# How a nanobody grips a GIY-YIG domain, one change at a time

## The starting design and how it sits

The target is a GIY-YIG domain-containing protein from the Patescibacteria group; this domain family is best known from DNA-cutting enzymes. The binder is a nanobody. Both the structures and the verdicts on binding here are computed, and no experiment has tested them.

Target sequence: MHPCLYVLKSLKNGRFYIGSTSDLERRLKEHFGNKSKYTRETGPYKIVFSQIYETLHEARRAEKWLKSLKDRSFIVRIIQSGRLEKKF

Starting nanobody sequence: QVQLQESGGGLVEAGGSLRLSCLGSGLTSSIFKMGWFRQAPGKEREFVASIWTSIGFTNYADSVKGRFTISRDNAKNTVYLQMSSLKPEDTAVYYCAGERRSSRYVWGQGTQVTVSS

This is the structural model for those sequences.
Amino acid sequence: MHPCLYVLKSLKNGRFYIGSTSDLERRLKEHFGNKSKYTRETGPYKIVFSQIYETLHEARRAEKWLKSLKDRSFIVRIIQSGRLEKKF
Amino acid sequence: QVQLQESGGGLVEAGGSLRLSCLGSGLTSSIFKMGWFRQAPGKEREFVASIWTSIGFTNYADSVKGRFTISRDNAKNTVYLQMSSLKPEDTAVYYCAGERRSSRYVWGQGTQVTVSS
Repeated sequence: MHPCLYVLKSLKNGRFYIGSTSDLERRLKEHFGNKSKYTRETGPYKIVFSQIYETLHEARRAEKWLKSLKDRSFIVRIIQSGRLEKKF
Repeated sequence: QVQLQESGGGLVEAGGSLRLSCLGSGLTSSIFKMGWFRQAPGKEREFVASIWTSIGFTNYADSVKGRFTISRDNAKNTVYLQMSSLKPEDTAVYYCAGERRSSRYVWGQGTQVTVSS
């Protein structure tokens, strides 16, 4: 069980979706699945960032905070650096 | 205690290929995602590629997509970065990193990759 913040990018329009989950492995399997050649090839979204937190509560606070910025360039920056440095 | 040790760096001509290795030792079960980062002189460290240790999902920086491949050994102690179609812009110190809970990272010492034109 891996509480995580994650960011998806739409393959259709490049928009970002920000989410959090208590079970990233299960969530990633749902998006990219064991049968998921179709999803990887034709899906509307690709995961572009993830970061593991100690608790789901922390991950949800990180999600809320990142959404509140409404700042696409900041999201691009954490994707490039691979890390969100702020603690929650 | 977890230790990561990179190897495989060196000098290579543009268009060439190189394979980096990252050997993990110690309490590696505490690592949930492995990755490669790089830092060129005067620049910030940037993400290159990652792989989830249990489910094998991968992610790549746009700048290396289609040219670099991250993979792991079936024995679960080594992660590789296969680099092809290398460009001078890929010149950097490459770091292996392991992500633990609470966003804590374990870092290797780094290995130099130099791509000559």

Residues are numbered sequentially along each chain, not by an antibody scheme.

The starting design lies across a target helix (L24, E25, L28, F32), a neighbouring strand (K46 to I52) and the loops beside them. CDR2 covers the helix: binder W52, I55 and F57 all pack on target L28, while binder S54 hydrogen-bonds to target E25. CDR3 runs along the strand, where binder E99 and S103 both bond to the backbone of target I52. From CDR1, binder F32 packs on target H2 and I52, and K33 bonds to S50. Framework residue F47 pairs backbone to backbone with target Q80.

## CDR3 on the strand, CDR2 on the helix

What happens if two polar CDR3 residues change together, E99D and S102I? In the reference, binder E99 bonds to the backbone of target I52 and S102 bonds to target E54.

Prediction: this variant is expected to hurt binding badly, and the reference stays. The model settles on no reliable placement, so the new contacts can't be read. One likely factor is that isoleucine cannot replace serine's hydrogen bond to E54. Aspartate keeps the charge of E99 on a shorter side chain, but the two effects can't be separated.

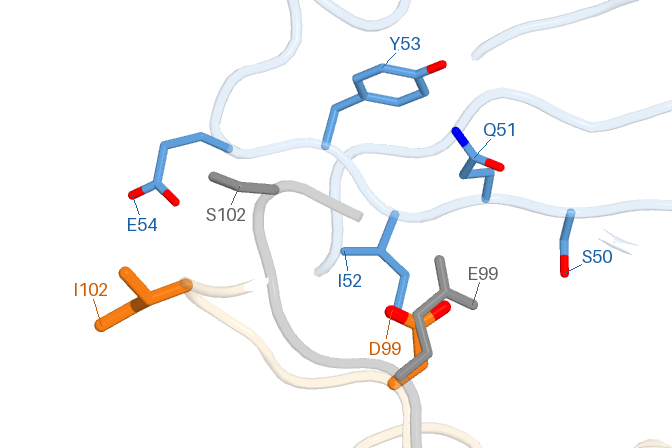
E99D and S102I laid onto the earlier design's pose, near target I52, Y53 and E54, with old side chains gray, new ones orange and target residues blue. The close-ups each come from a single predicted structure, whose polar contacts are dashed; the discussion ignores those that don't recur across predictions.

Next, F57Y adds a hydroxyl in CDR2 while S103A trims one from CDR3. How does that exchange fare?

Prediction: the modelled interface improves, and this variant becomes the reference. Y57 still packs on target L28 and F32, and now also reaches I47, packing on it and bonding to its backbone. A103 loses the serine side chain's bonds to Q51 and I52 but keeps the backbone pairing with I52. A plausible reason is that tyrosine offers both an aromatic face and a polar group, though the two changes share the credit.

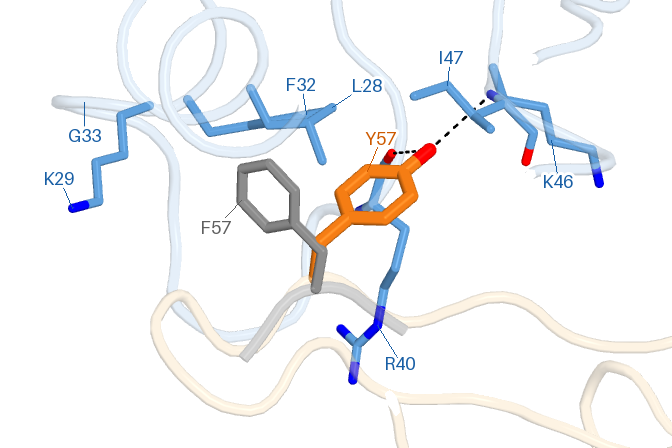
F57Y in CDR2, beside target L28, F32 and I47.

Can a smaller, more polar ring do tyrosine's job? This variant pairs Y57H with S30R, a CDR1 change at a position with no steady target contact.

Prediction: the pair is predicted to weaken binding, so Y57 and S30 remain in the reference. H57 still packs on I47 but loses L28, F32 and the backbone bond. Binder S54 also loses its bond to E25. R30 finds no steady partner either. Histidine's smaller, more polar ring probably suits this greasy patch less well.

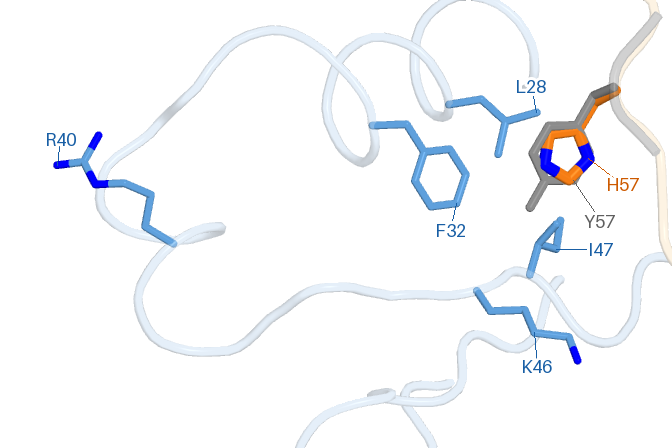
Y57H in CDR2, beside target L28, F32 and I47.

What if both CDR2 positions become charged, with S54D facing the helix and Y57K taking the tyrosine's place?

Prediction: the complex is strongly destabilized in the model, and the reference is unchanged. K57 only grazes L28 and I47, and D54 has no steady contact where S54 had bonded to E25. Binder I55 also stops packing on L28. Charge offers a likely explanation at both sites: aspartate would be repelled by nearby E25, and lysine is a poor match for a hydrophobic surface.

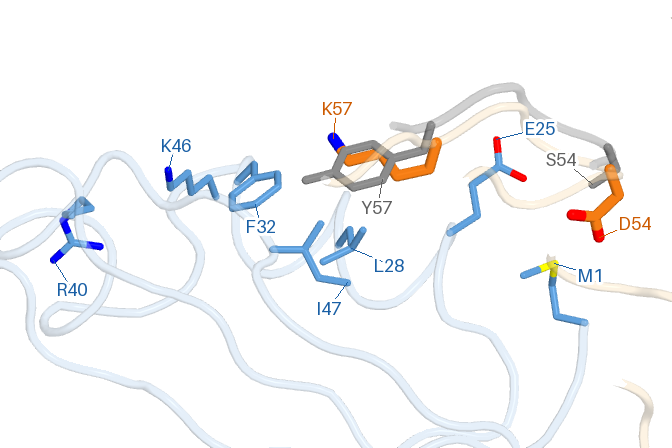
S54D and Y57K in CDR2, with target E25, L28 and I47 among the residues drawn.

## CDR1 by the loop, CDR2 on the helix

F32V is a single change in CDR1, where F32 packs on target H2 and I52. Does a smaller hydrophobic side chain serve as well as the aromatic ring?

Prediction: V32 is expected to help, and it is carried into the reference. It packs on the same two residues, H2 and I52, while binder R101 loses a bond to the backbone of M1. The listed contacts therefore don't account for the gain. They show only that a compact hydrophobic side chain can hold this spot.

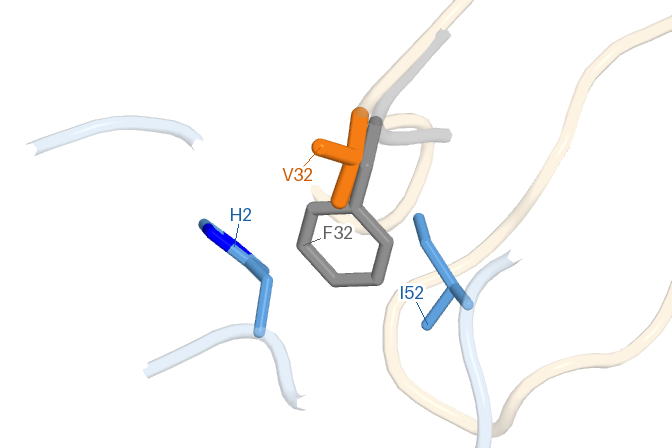
F32V in CDR1, against target H2 and I52.

Would opposite charge at E25 make up for losing the neighbouring tyrosine? Here S54R is combined with Y57G.

Prediction: the modelled interface deteriorates sharply, and neither change is kept. R54 does form a salt bridge with E25, and binder W52 gains contacts with S50. But G57 only brushes I47, and W52 no longer packs on L28. The likeliest reading is that one salt bridge doesn't offset the loss of a large aromatic side chain.

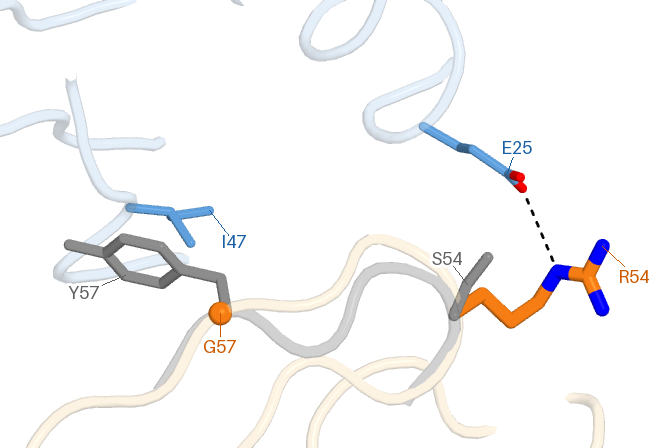
S54R and Y57G, with the old binder laid onto the new pose, near target E25 and I47.

How much do a hydroxyl at 57 and a greasy side chain at 55 matter? The next variant carries I55T and Y57F.

Prediction: binding is predicted to weaken, leaving the reference as it was. F57 keeps its packing on L28, F32 and I47 but has no hydroxyl to bond with the I47 backbone. T55 still packs on E25 but loses L28, as might be expected of a smaller, more polar residue. A new salt bridge between binder D62 and target K46 doesn't rescue the result, and the pair leaves the blame shared.

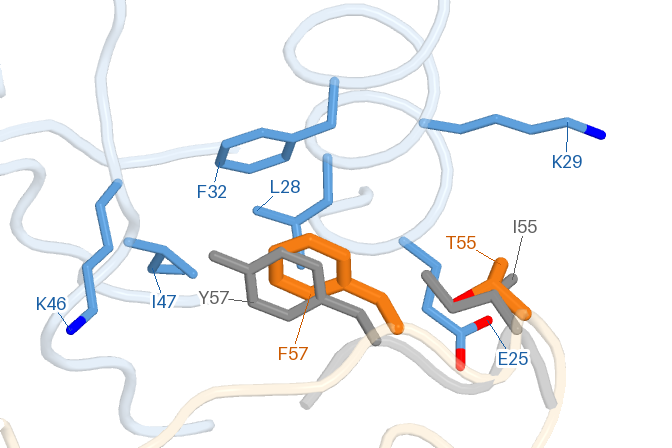
I55T and Y57F in CDR2, beside target E25, L28, F32 and I47.

## CDR3 and CDR2 around the strand

In the current reference, binder R101 bonds to target H2 and A103 lightly touches I52 and Y53. What do two branched hydrophobic residues, R101I and A103V, do there?

Prediction: this is expected to hurt a great deal, and the reference holds. I101 still packs on H2 but can't replace arginine's hydrogen bond, and V103 has no steady target contact. Binder W52 also stops packing on I52. Lost polarity at 101 and added bulk at 103 are both possible causes.

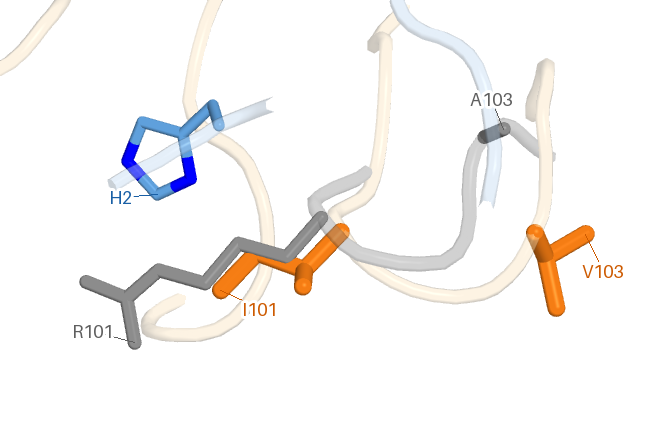
R101I, with the old binder laid onto the new pose, near target H2.

Does an aromatic residue suit the strand where E99 sits? E99Y is tried with I55N, which puts a polar side chain over the helix.

Prediction: the complex is heavily destabilized, and both changes are dropped. No dependable pose emerges to show new contacts. In the reference, E99 bonds to the backbone of I52 and packs on it, while I55 packs on E25 and L28. Asparagine is probably too polar for the L28 side of that contact, but E99Y may matter as much.

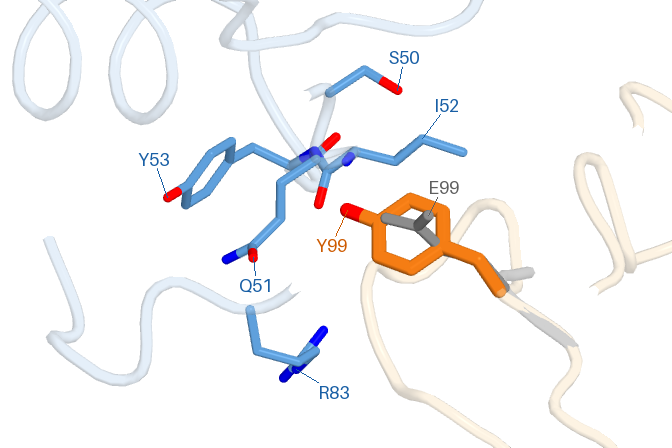
E99Y laid onto the earlier design's pose, beside target Q51, I52 and Y53.

Now Y57F comes alone. Does removing only the hydroxyl matter?

Prediction: the modelled interface deteriorates, so Y57 stays in the reference. F57 packs on L28 but loses F32, I47 and the bond to the I47 backbone. Binder W52 and I55 also lose L28, and S54 loses E25, while D62 gains a salt bridge with K46. With no second change involved, this loss belongs to Y57F, and the missing polar group is the natural suspect.

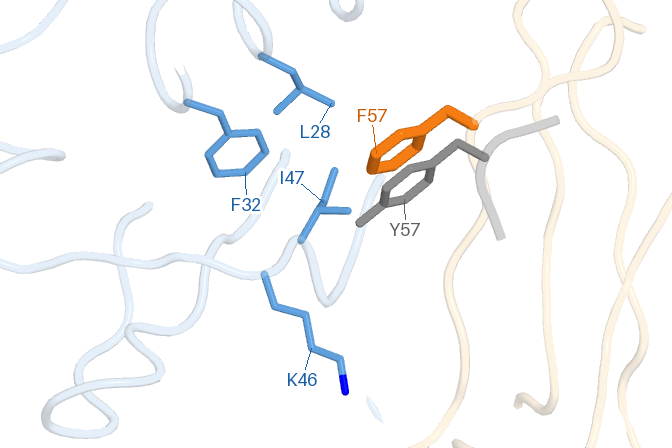
Y57F in CDR2, near target L28, F32 and I47.

Binder W52 packs on target C4, L24, E25, L28 and I52. Can isoleucine stand in for it, with A103L enlarging CDR3 at the same time?

Prediction: W52I with A103L is predicted to weaken binding severely, and the reference is kept. The model gives no trustworthy placement. Isoleucine is far smaller than tryptophan and could hardly cover as much surface, while leucine brings bulk to a position that makes only light contact. Either could contribute.

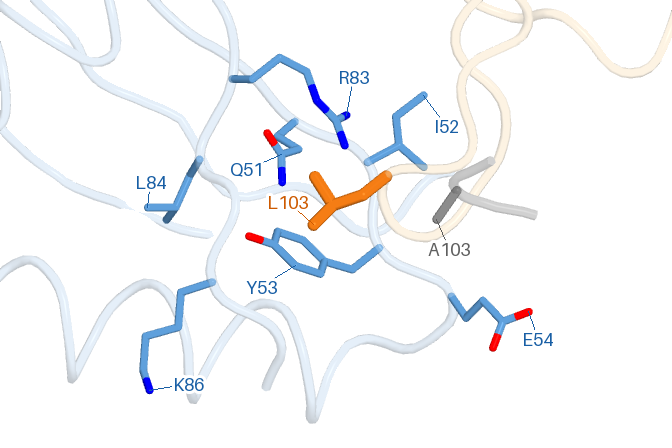
A103L laid onto the earlier design's pose, among target I52, Y53, E54 and R83.

Is the exact shape of a hydrophobic side chain important? I55L swaps one isomer for another in CDR2, and A103I adds a branched side chain in CDR3.

Prediction: the pair is expected to be strongly harmful, and I55 and A103 remain. The pose is again too uncertain to compare contacts. Since I55L preserves size and greasiness, the extra bulk at 103 is the more obvious suspect, but this variant doesn't isolate it.

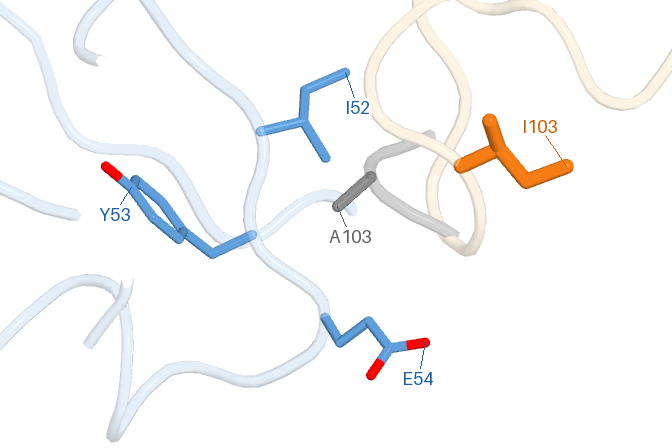
A103I laid onto the earlier design's pose, beside target I52, Y53 and E54.

What if CDR3 trades one charge for another, with E99Y removing a negative side chain and R101E adding one?

Prediction: binding is predicted to fall steeply, and the reference doesn't move. There is no reliable pose to inspect. The variant gives up the E99 side chain that bonds to the I52 backbone and the R101 side chain that bonds to H2. Negative charge at 101 may also sit poorly near target E54.

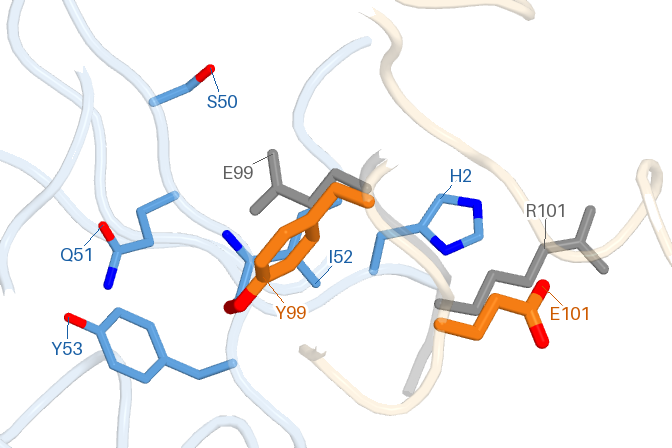
E99Y and R101E in CDR3, near target H2, I52 and Y53.

## CDR3 by E54, CDR2 along the strand

S54R returns, this time with Y57 in place, alongside R101S in CDR3. How do these two fare together?

Prediction: the complex is predicted to be stabilized, and both changes enter the reference. S101 packs on I52, Y53 and E54 and hydrogen-bonds to E54, where a small polar residue seems to fit. Nearby, binder S102 now bonds to E58, and R104 forms a salt bridge with E54. R54 only skims H2 and E25, so its own share is unclear.

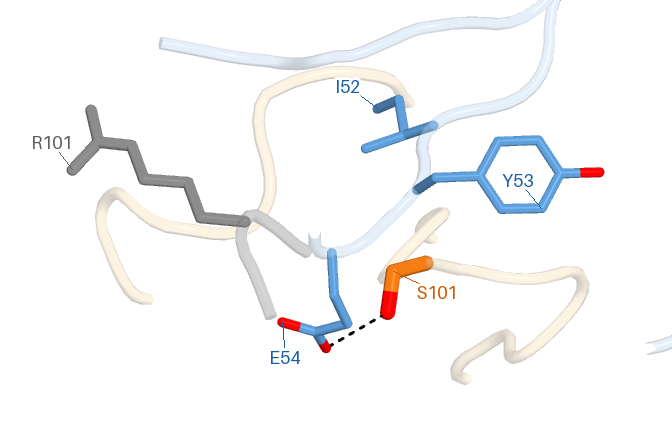
R101S, with the old binder laid onto the new pose, near target I52, Y53 and E54.

Binder S102 now pairs with the I52 backbone, packs on Y53 and bonds to E58. Can leucine take over in S102L, with R100K changing a residue that only grazes I52?

Prediction: the modelled interface worsens greatly, and the reference stands. L102 keeps the backbone pairing but loses Y53 and E58, and K100 touches I52 as lightly as before. Y57 regains its I47 contacts, without rescuing the variant. Leucine's lack of a polar group is a reasonable explanation for the lost bond.

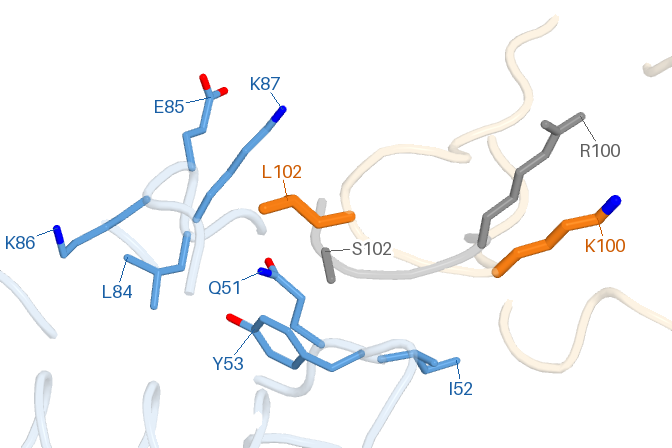
R100K and S102L in CDR3, near target I52, Y53 and E85.

Finally, N59D puts a negative charge at the end of CDR2, where N59 loosely touches I47, V48 and F49. Does the charge help?

Prediction: it is expected to hurt, and N59 stays. D59 still brushes I47 and V48, so little changes locally. In CDR3, S101 loses its bond to E54 and S102 its pairing with I52, while A103 gains packing on I52 and Y53. Why a change at 59 should come with these shifts isn't clear from the contacts.

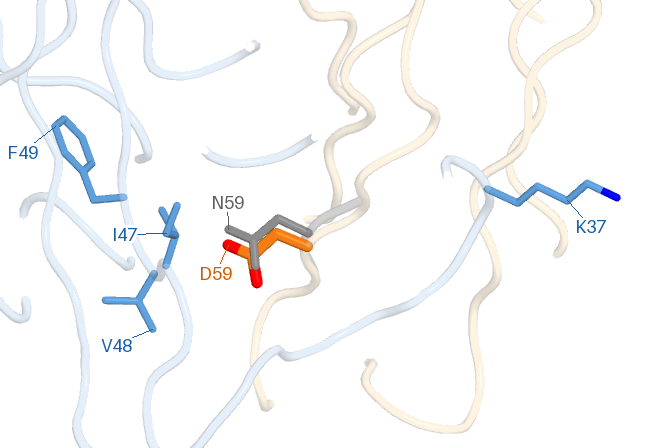
N59D in CDR2, near target I47, V48 and F49.

## The interface as a whole

The best design is the reference from the S54R and R101S variant. It differs from the start by F32V, S54R, F57Y, R101S and S103A, and its modelled interface is far stronger than the starting one.

Final nanobody sequence: QVQLQESGGGLVEAGGSLRLSCLGSGLTSSIVKMGWFRQAPGKEREFVASIWTRIGYTNYADSVKGRFTISRDNAKNTVYLQMSSLKPEDTAVYYCAGERSSARYVWGQGTQVTVSS

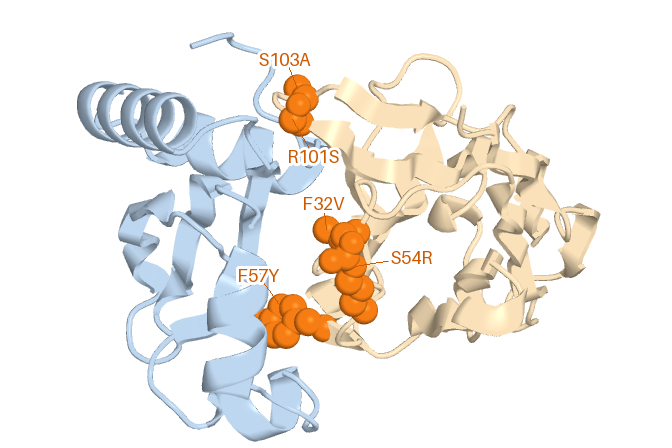
The whole final complex, with the target pale blue, the binder pale orange and the side chains that differ from the start shown as orange spheres.

## What this target wants from a binder

The predictions favor a broad, greasy CDR2 over the helix. W52 and I55 cover L28 and its neighbours, and every variant that replaced either one did worse, though always with a second change. At 57, tyrosine is the best residue tried. Phenylalanine alone is worse, while histidine, lysine and glycine lost in combination. The bond from Y57 to I47 is absent from the final model, so its exact value remains uncertain.

Along the strand, CDR3 seems to need E99 to hold the I52 backbone; aspartate and tyrosine both came with large losses, never alone. Small polar residues suit 101 and 102 near E54 and E58, whereas isoleucine or leucine there accompanied heavy losses. Position 103 favors alanine, and valine, leucine and isoleucine all appeared in much weaker variants.

In CDR1, compact V32 is preferred to phenylalanine. Near E25, negative charge looks unwise, and arginine at 54 is acceptable only when Y57 remains. The predictions advise against trading the aromatic anchors for charge, or crowding CDR3 with greasy bulk.